# Editing a minibinder against a Rhodobacterales globin

Here is our target, a globin domain-containing protein from Rhodobacterales, or possibly one domain of it: MDHKQIMLVRTSFDQVIKSRPELVEDFYTRLFVLHPELRPLFPASISAQADKLTATLQIALSSLDQLEGLTQILQDMGRMHRGYGVQDHQYQMVSEVLIDTLAAQLGSAWTVEVSAAWGTLLAFVTYEMIVGAACSA

And here is our starting design, a 93-residue minibinder: SKVDLVKAILKLLKIYRDGDDPDDDLFFALPFAIPALNGSDNEELEKMFEDLTEFKDAYKKAPKDDDTEPIKDYLKELIKKIEEHLKKLEEEQ

Predicted complex (target, then binder):
Amino acid sequence: MDHKQIMLVRTSFDQVIKSRPELVEDFYTRLFVLHPELRPLFPASISAQADKLTATLQIALSSLDQLEGLTQILQDMGRMHRGYGVQDHQYQMVSEVLIDTLAAQLGSAWTVEVSAAWGTLLAFVTYEMIVGAACSA
Amino acid sequence: SKVDLVKAILKLLKIYRDGDDPDDDLFFALPFAIPALNGSDNEELEKMFEDLTEFKDAYKKAPKDDDTEPIKDYLKELIKKIEEHLKKLEEEQ
């Protein structure tokens, strides 16, 4: 990702969270409506899970300047999620729902450039987590 | 802003302090936070960088299937330290 794309992701996420603090709850609602088979992979309390993911996203987006340094971390996460029963194609399903949730909230601010930046980020994350899941430690 | 990053870090730490059985996802999120604090010219952010790094290393070494009270006690003290650093950081603003 180049610096412009990093700024697009950061600014669009900040805009969404300011206008809709419940974005991540919206994401889980949409995810389980579209993919009810994924529900067993998640804890019983979605509200607590949404708060955790919101904070984690805010933290992760602050680290995008050092994206190459995150490869091992993402691969470790992929290995752990394989232990939970997450399959490779499910990362893409989750990524698509997150993108759709962001797009719905941002409306006209969801430009082609913002969409491309988020797509690049989530493809990188998904790729590294799948690599980690395949490489047994 | 760095203040917003520290607030997000505190929120995450408090969720795991108050939870019964935190999963490993907490301590994958911390490695994202630590690089974001690196390279700051601010003394409080440098101290937070060190505190978070030490906690991350302690957590990775802790037994996961035994008594978690020592790591939970460490987490409580870490939260206090980070809150003190945040207060000083906000006073510098």
């Amino acid at each position: 990702m180049d610096h412009k794309q990093i700024m697009l992701v950061r600014t669009s996420f900040d805009q969404v969270i300011k206008s809709r603090p419940e974005l991540v709850e919206d994401f889980y609602t949409r995810l389980f409506v579209l993919h009810p088979e994924l529900r067993p992979l998640f804890p019983a309390s979605i509200s607590a899970q949404a708060d955790k993911l919101t904070a984690t996203l805010q933290i992760a987006l602050s680290s995008l300047d050092q994206l190459e340094g995150l490869t091992q971390i993402l691969q470790d996460m992929g290995r752990m999620h394989r232990g939970y029963g997450v399959q490779d194609h499910q990362y893409q399903m989750v990524s698509e729902v997150l993108i759709d949730t962001l797009a719905a909230q941002l409306g006209s601010a969801w430009t082609v450039e913002v969409s491309a930046a988020w797509g690049t980020l989530l493809a990188f994350v998904t790729y590294e987590m799948i690599v980690g899941a395949a490489c047994s430690a | 802003s760095k203040v917003d990053l520290v607030k997000a870090i505190l929120k995450l730490l408090k969720i795991y302090r108050d939870g019964d059985d935190p999963d490993d996802d907490l301590f994958f999120a911390l490695p994202f936070a630590i690089p974001a604090l690196n390279g700051s010219d601010n003394e409080e952010l440098e101290k937070m960088f060190e505190d978070l790094t030490e906690f991350k290393d302690a957590y990775k070494k802790a037994p996961k299937d035994d008594d978690t009270e020592p790591i939970k006690d460490y987490l409580k003290e870490l939260i206090k330290k980070i809150e003190e650093h945040l207060k000083k950081l906000e006073e510098e603003q």

The site is mostly helical. It runs from the target's A48 to M80, with nonpolar residues such as I59, L70, I73 and M77 alongside polar ones such as D51, K52 and Q66. Whenever I describe an effect on binding, it comes from a computed assessment of the interface, with no experiment behind it.

Positions below 40 here belong to the binder, and higher ones to the target. Our first running best is the starting design, which the modelling cannot place reliably.

## Design 1: A to I at position 8, D to F at position 20

Predicted affinity increases, and this becomes the running best, with both edits kept. The binder now settles into place. I8, in its first helix, lies against the target's A55, Q58 and I59, while F20, in a loop, makes no consistent contact. The added nonpolar surface at 8 may help, but we cannot separate the two edits.

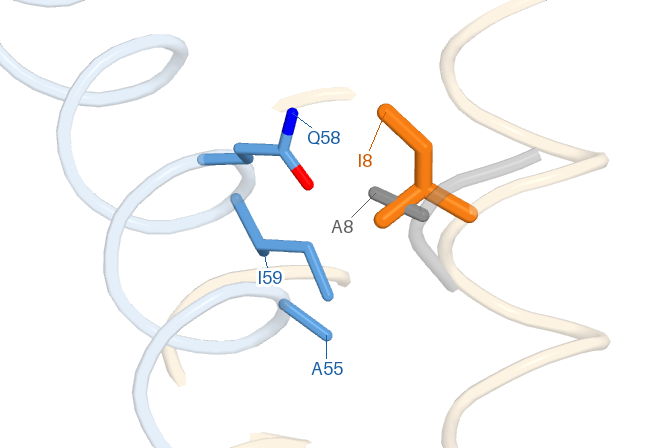
A to I at position 8 beside A55, Q58 and I59, with the old side chain gray, the new one orange and target residues blue. In every panel, a dashed line is a polar contact in that particular model; the discussion ignores those that don't recur across predictions.

## Design 2: I to V at position 9, I to R at position 15

This pair ranks far worse, so we leave it. In the first helix, I9 rests on the target's I59, and I15 on D51 and K52. The variant has no dependable placement. Valine may reach too short, or arginine may clash in charge with K52.

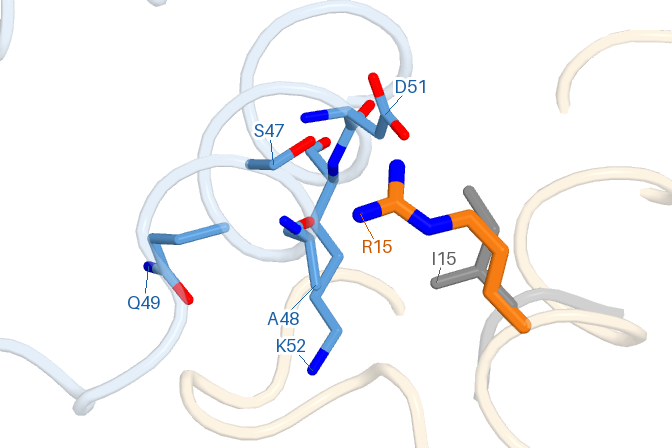
I to R at position 15, overlaid on the earlier pose, near target S47, A48, Q49, D51 and K52.

## Design 3: I to Y at position 9

Predicted affinity is lower, and the edit is dropped. With tyrosine replacing the isoleucine against the target's I59, the binding position becomes uncertain. A large ring with a hydroxyl probably fits this spot poorly.

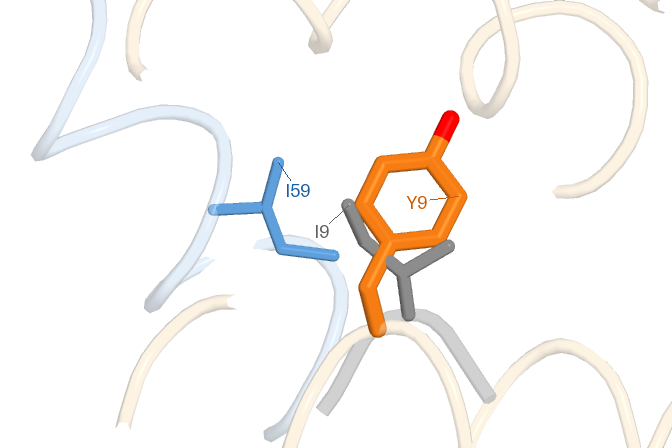
I to Y at position 9, with target I59.

## Design 4: F to H at position 32, A to V at position 33

These edits are computed to be strongly unfavorable, and neither stays. In the second helix, F32 covers the target's T56, I59, A60, L70, I73 and M77, and its backbone hydrogen-bonds to S63. A33 only grazes I59. No reliable pose survives. Polar histidine on so greasy a patch is my suspect, though valine could also crowd it.

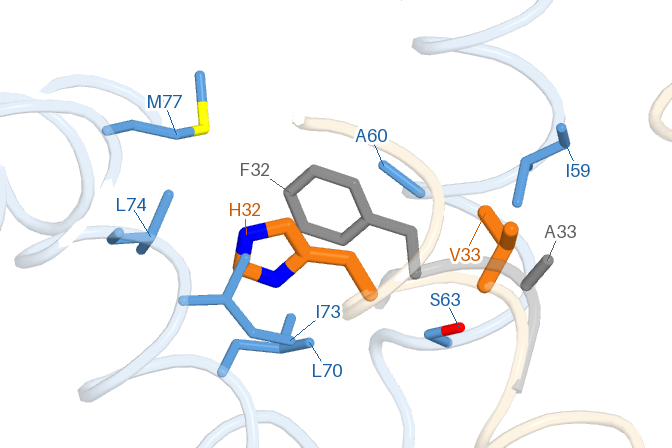
F to H at 32 and A to V at 33, overlaid on the earlier pose, near target I59, A60, S63, L70, I73 and M77.

## Design 5: L to E at position 12

We expect a weaker binder, so leucine stays. L12, in the first helix, leans on the target's K52 and A55, whereas the glutamate version has no clear placement. A nearby lysine might seem to invite an acid, but nonpolar contact apparently matters more.

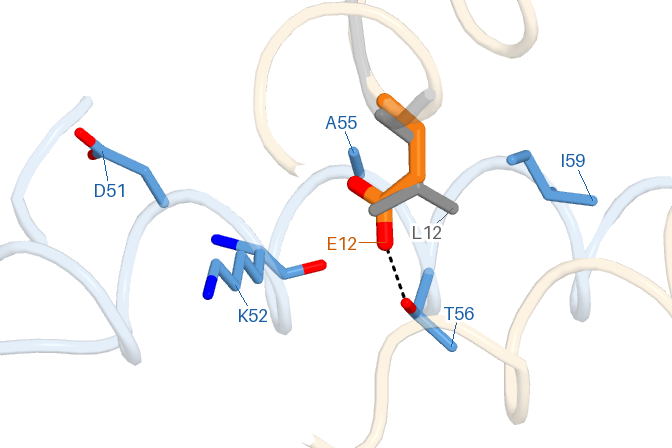
L to E at position 12, near target D51, K52, A55, T56 and I59.

## Design 6: L to I at position 5, D to E at position 23

Predicted affinity hardly moves, and the running best stands. Position 5, early in the first helix, shifts from the target's I59 to S62. Loop position 23 gives up a faint touch on Y84. Both edits preserve the side chain's character, which may explain the tolerance.

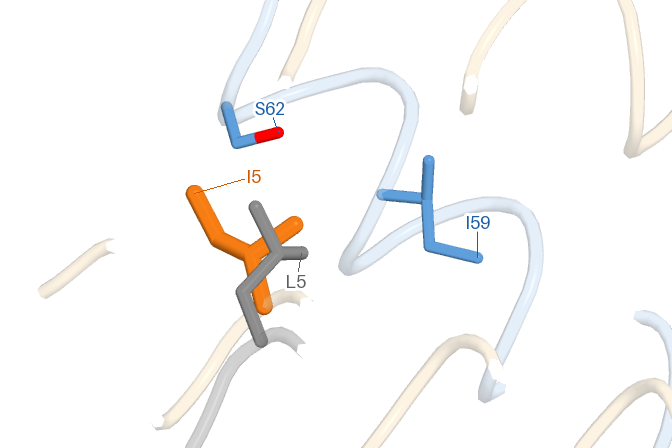
L to I at position 5, with target I59 and S62.

## Design 7: I to A at position 8, I to L at position 15

This design ranks about the same and is not adopted. Alanine only brushes the target's A55, Q58 and I59, L15 keeps the contacts with D51 and K52, and the binder's A36 picks up S62. So I8 is dispensable in this setting, a reason not to give it sole credit for design 1.

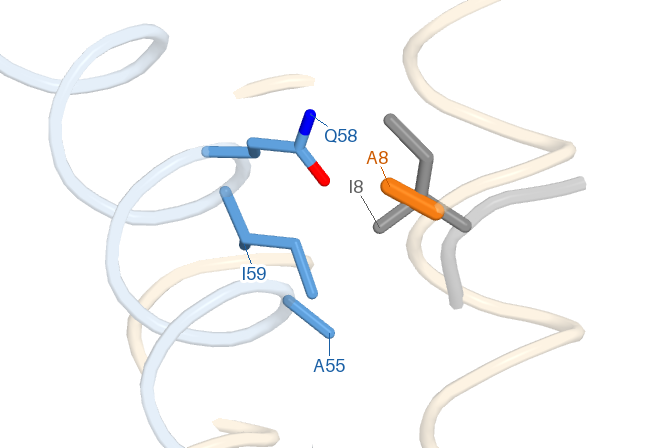
I to A at position 8, with target A55, Q58 and I59.

## Design 8: L to H at position 5, I to M at position 8

Predicted affinity decreases, and we keep neither edit. Both original side chains meet the target's I59, and without them the pose is doubtful. Histidine's polarity or methionine's flexibility could be responsible.

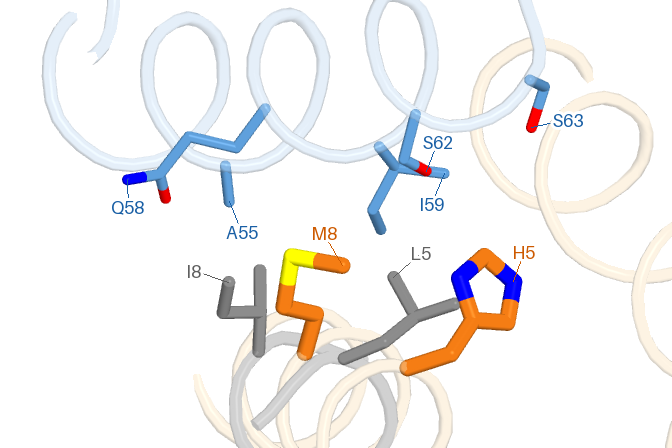
L to H at 5 and I to M at 8, near target A55, Q58, I59, S62 and S63.

## Design 9: I to K at position 15, D to E at position 25

The predicted affinity is much lower, and the running best holds. I15 lies against the target's D51 and K52, while D25, in the second helix, skims Q49 and Y84. The variant cannot be placed with confidence. As in design 2, a positive charge arrives near K52, but again alongside another edit.

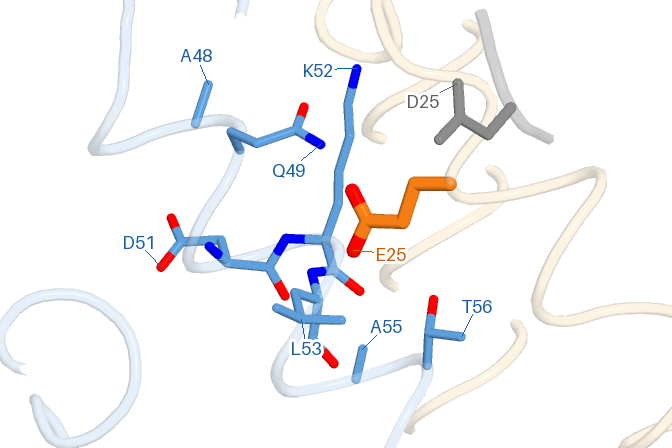
D to E at position 25, overlaid on the earlier pose, near target A48, Q49, D51, K52 and T56.

## Design 10: L to N at position 12, F to I at position 32

We discard this pair, which ranks far worse and yields no trustworthy pose. Asparagine puts a polar group where leucine meets the target's K52 and A55. Isoleucine stays nonpolar but may not fill the ring's space around I59, L70 and I73. Either could account for the loss.

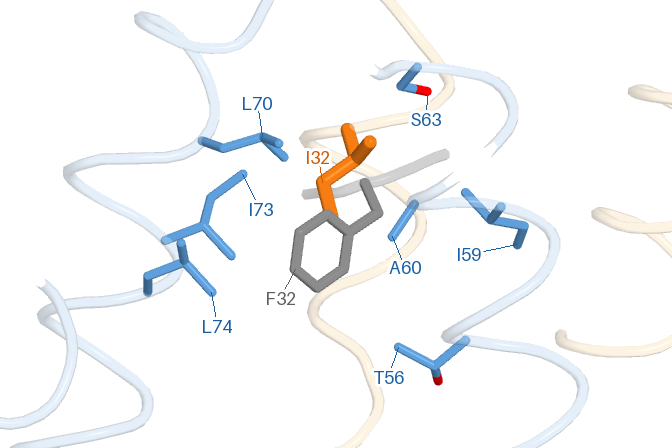
F to I at position 32, near target T56, I59, A60, S63, L70, I73 and L74.

## Design 11: F to W at position 28, A to F at position 29

The computed effect is roughly neutral, so neither is carried forward. In the second helix, position 28 keeps the target's M77 and M80 and trades D76 for H81. F29 presses on T56 and I59, which alanine scarcely reaches. There seems to be room for larger rings, without a net benefit.

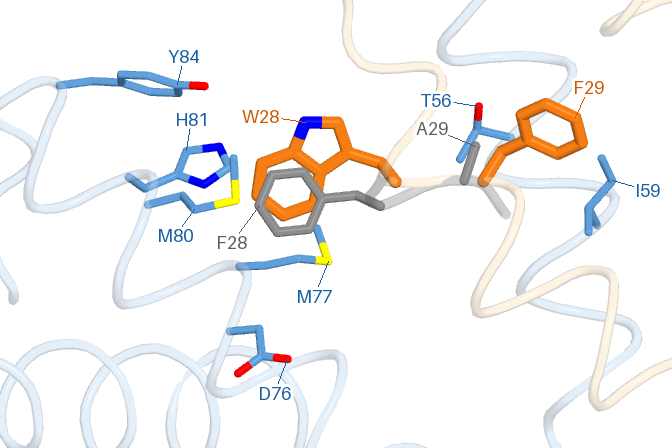
F to W at 28 and A to F at 29, near target T56, I59, D76, M77, M80 and H81.

## Design 12: F to K at position 28

Lysine is computed to be unfavorable, and phenylalanine remains. The ring sits against the target's D76, M77 and M80, while the lysine version has no secure placement. The methionines probably favor an aromatic face, and a possible charge pair with D76 appears not to compensate.

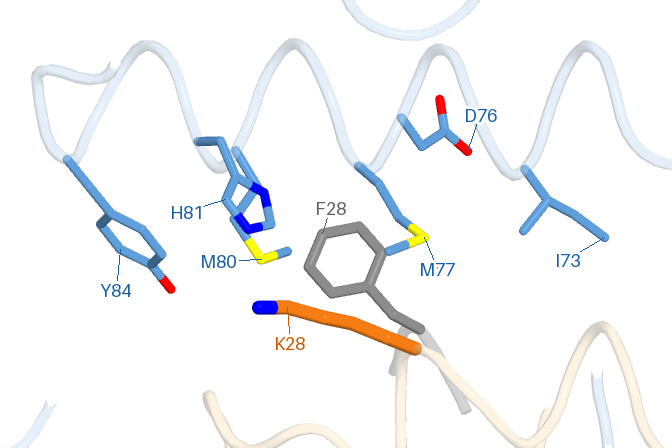
F to K at position 28, near target I73, D76, M77, M80, H81 and Y84.

## Design 13: D to E at position 25

Predicted affinity is essentially unchanged, and we keep aspartate. Light contact with the target's Q49 and Y84 becomes light contact with Q49 and H81, and the binder's L5 gains S62. Since this edit seems harmless alone, lysine at 15 is the likely cause of the drop in design 9.

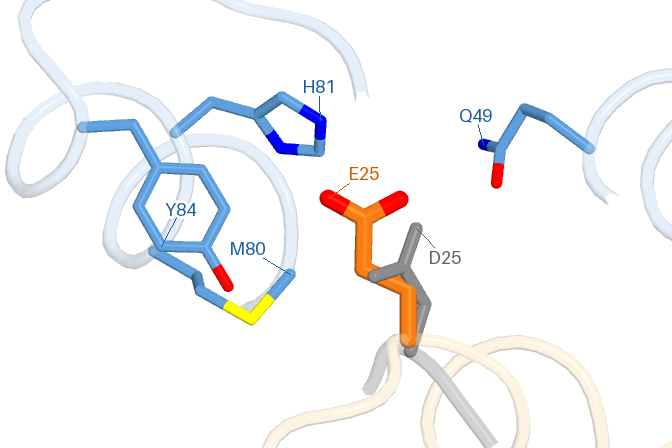
D to E at position 25, with target Q49, M80, H81 and Y84.

## Design 14: P to L at position 35

Predicted affinity increases sharply, giving us a new running best. Proline, in the second helix, hardly reaches the target's S63 and Q66. Leucine nestles against both, plus G69, L70 and I73, and its backbone hydrogen-bonds to Q66. The binder's N38 also bonds to Q66, while F32 loses its backbone bond to S63. Leucine plausibly extends the nonpolar contact beside F32, and removing proline may let the backbone adjust.

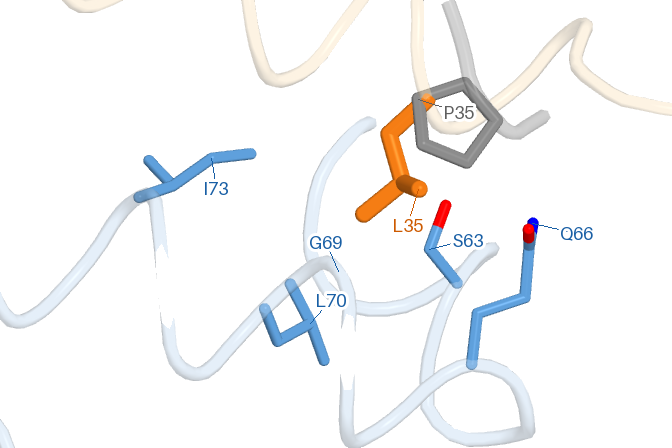
P to L at position 35, with target S63, Q66, G69, L70 and I73.

## Design 15: I to P at position 8

This one ranks worse and is set aside. Proline keeps the target's I59 but loses A55 and Q58, and the binder's L5 slips from I59 to S62. Alanine was tolerated here in design 7, so I suspect helix distortion more than reduced size.

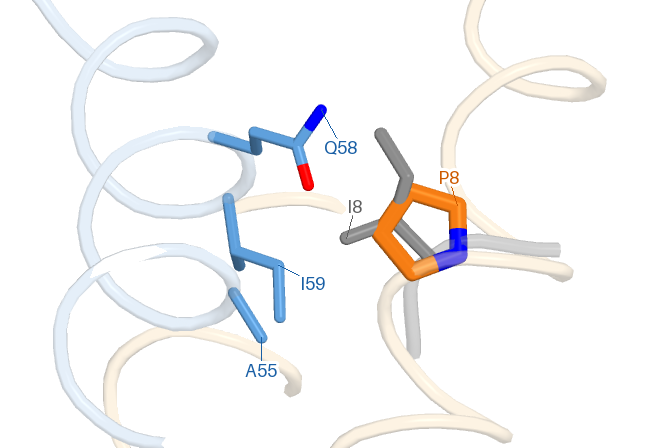
I to P at position 8, with target A55, Q58 and I59.

## Design 16: I to N at position 9

We expect a much weaker binder, and isoleucine stays. With a polar amide in place of the hydrocarbon against the target's I59, the pose is no longer reliable. Taken with tyrosine's result, this suggests a need for a medium-sized aliphatic side chain.

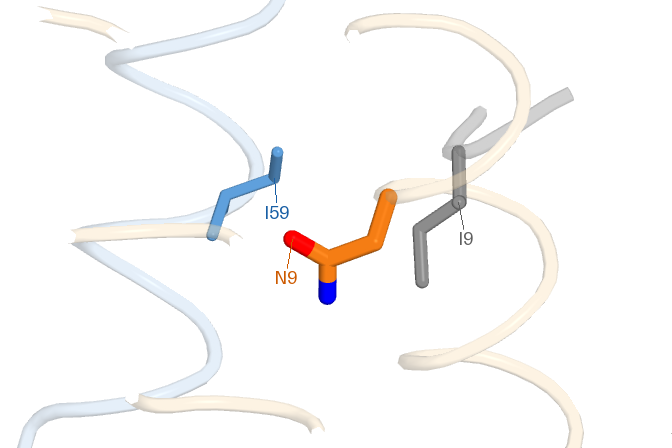
I to N at position 9, with target I59.

## Design 17: A to L at position 29

Predicted affinity is higher, and this becomes the running best. Alanine, in the second helix, just touches the target's T56, and leucine lightly touches T56 and M77. A little more nonpolar cover may help, but such faint contacts do not really explain the gain.

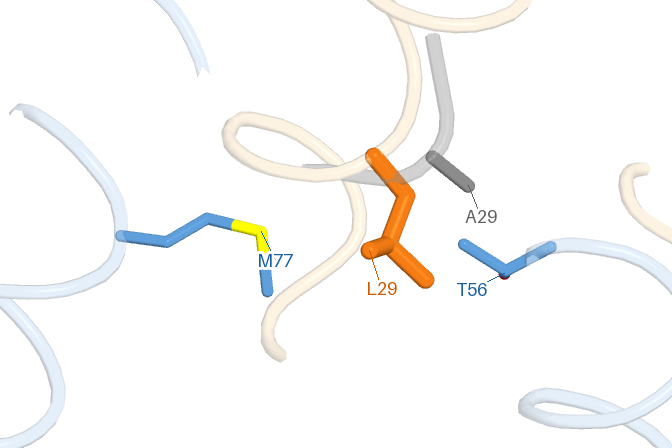
A to L at position 29, with target T56 and M77.

## What this target wants from a binder

Design 17 is our overall best. It carries I8, F20, L29 and L35, ranks far better than the start, and has a confidently predicted interface.

Here is its sequence: SKVDLVKIILKLLKIYRDGFDPDDDLFFLLPFAILALNGSDNEELEKMFEDLTEFKDAYKKAPKDDDTEPIKDYLKELIKKIEEHLKKLEEEQ

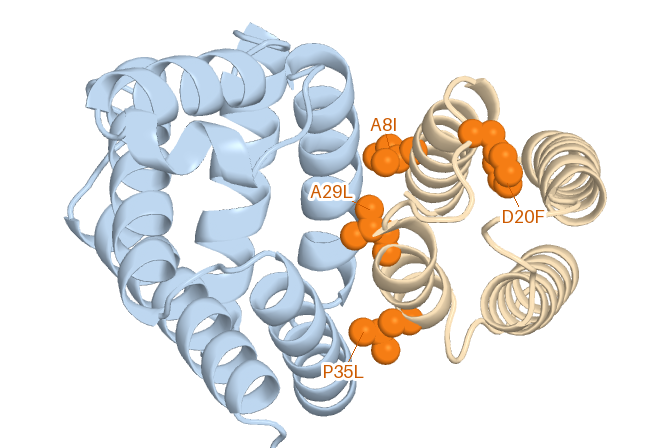
The final complex, with the target pale blue, the binder pale orange and side chains that differ from the start as orange spheres.

The predictions favor two helices presenting mostly nonpolar faces. On the binder's first helix, L5, I8 and I9 gather around the target's I59, while L12 and I15 lie along K52. Medium-sized aliphatic side chains suit these positions, with some latitude at 5 and 8.

On the second helix, the predictions favor an aromatic at 28 by the target's M80, and leucines at 29 and 35, the latter giving the largest computed gain. F32 spans the patch around L70, I73 and M77 and looks worth keeping, though it is never edited alone. Polar contacts complete the modelled interface: the binder's D24 forms a salt bridge with K52, and N38 and the L35 backbone hydrogen-bond to Q66.

The predictions argue against polar or bulky residues at 9, an acid at 12, lysine at 28, proline at 8 and probably positive charge at 15. At this site, an opposite charge nearby seems a poor reason to give up a nonpolar contact.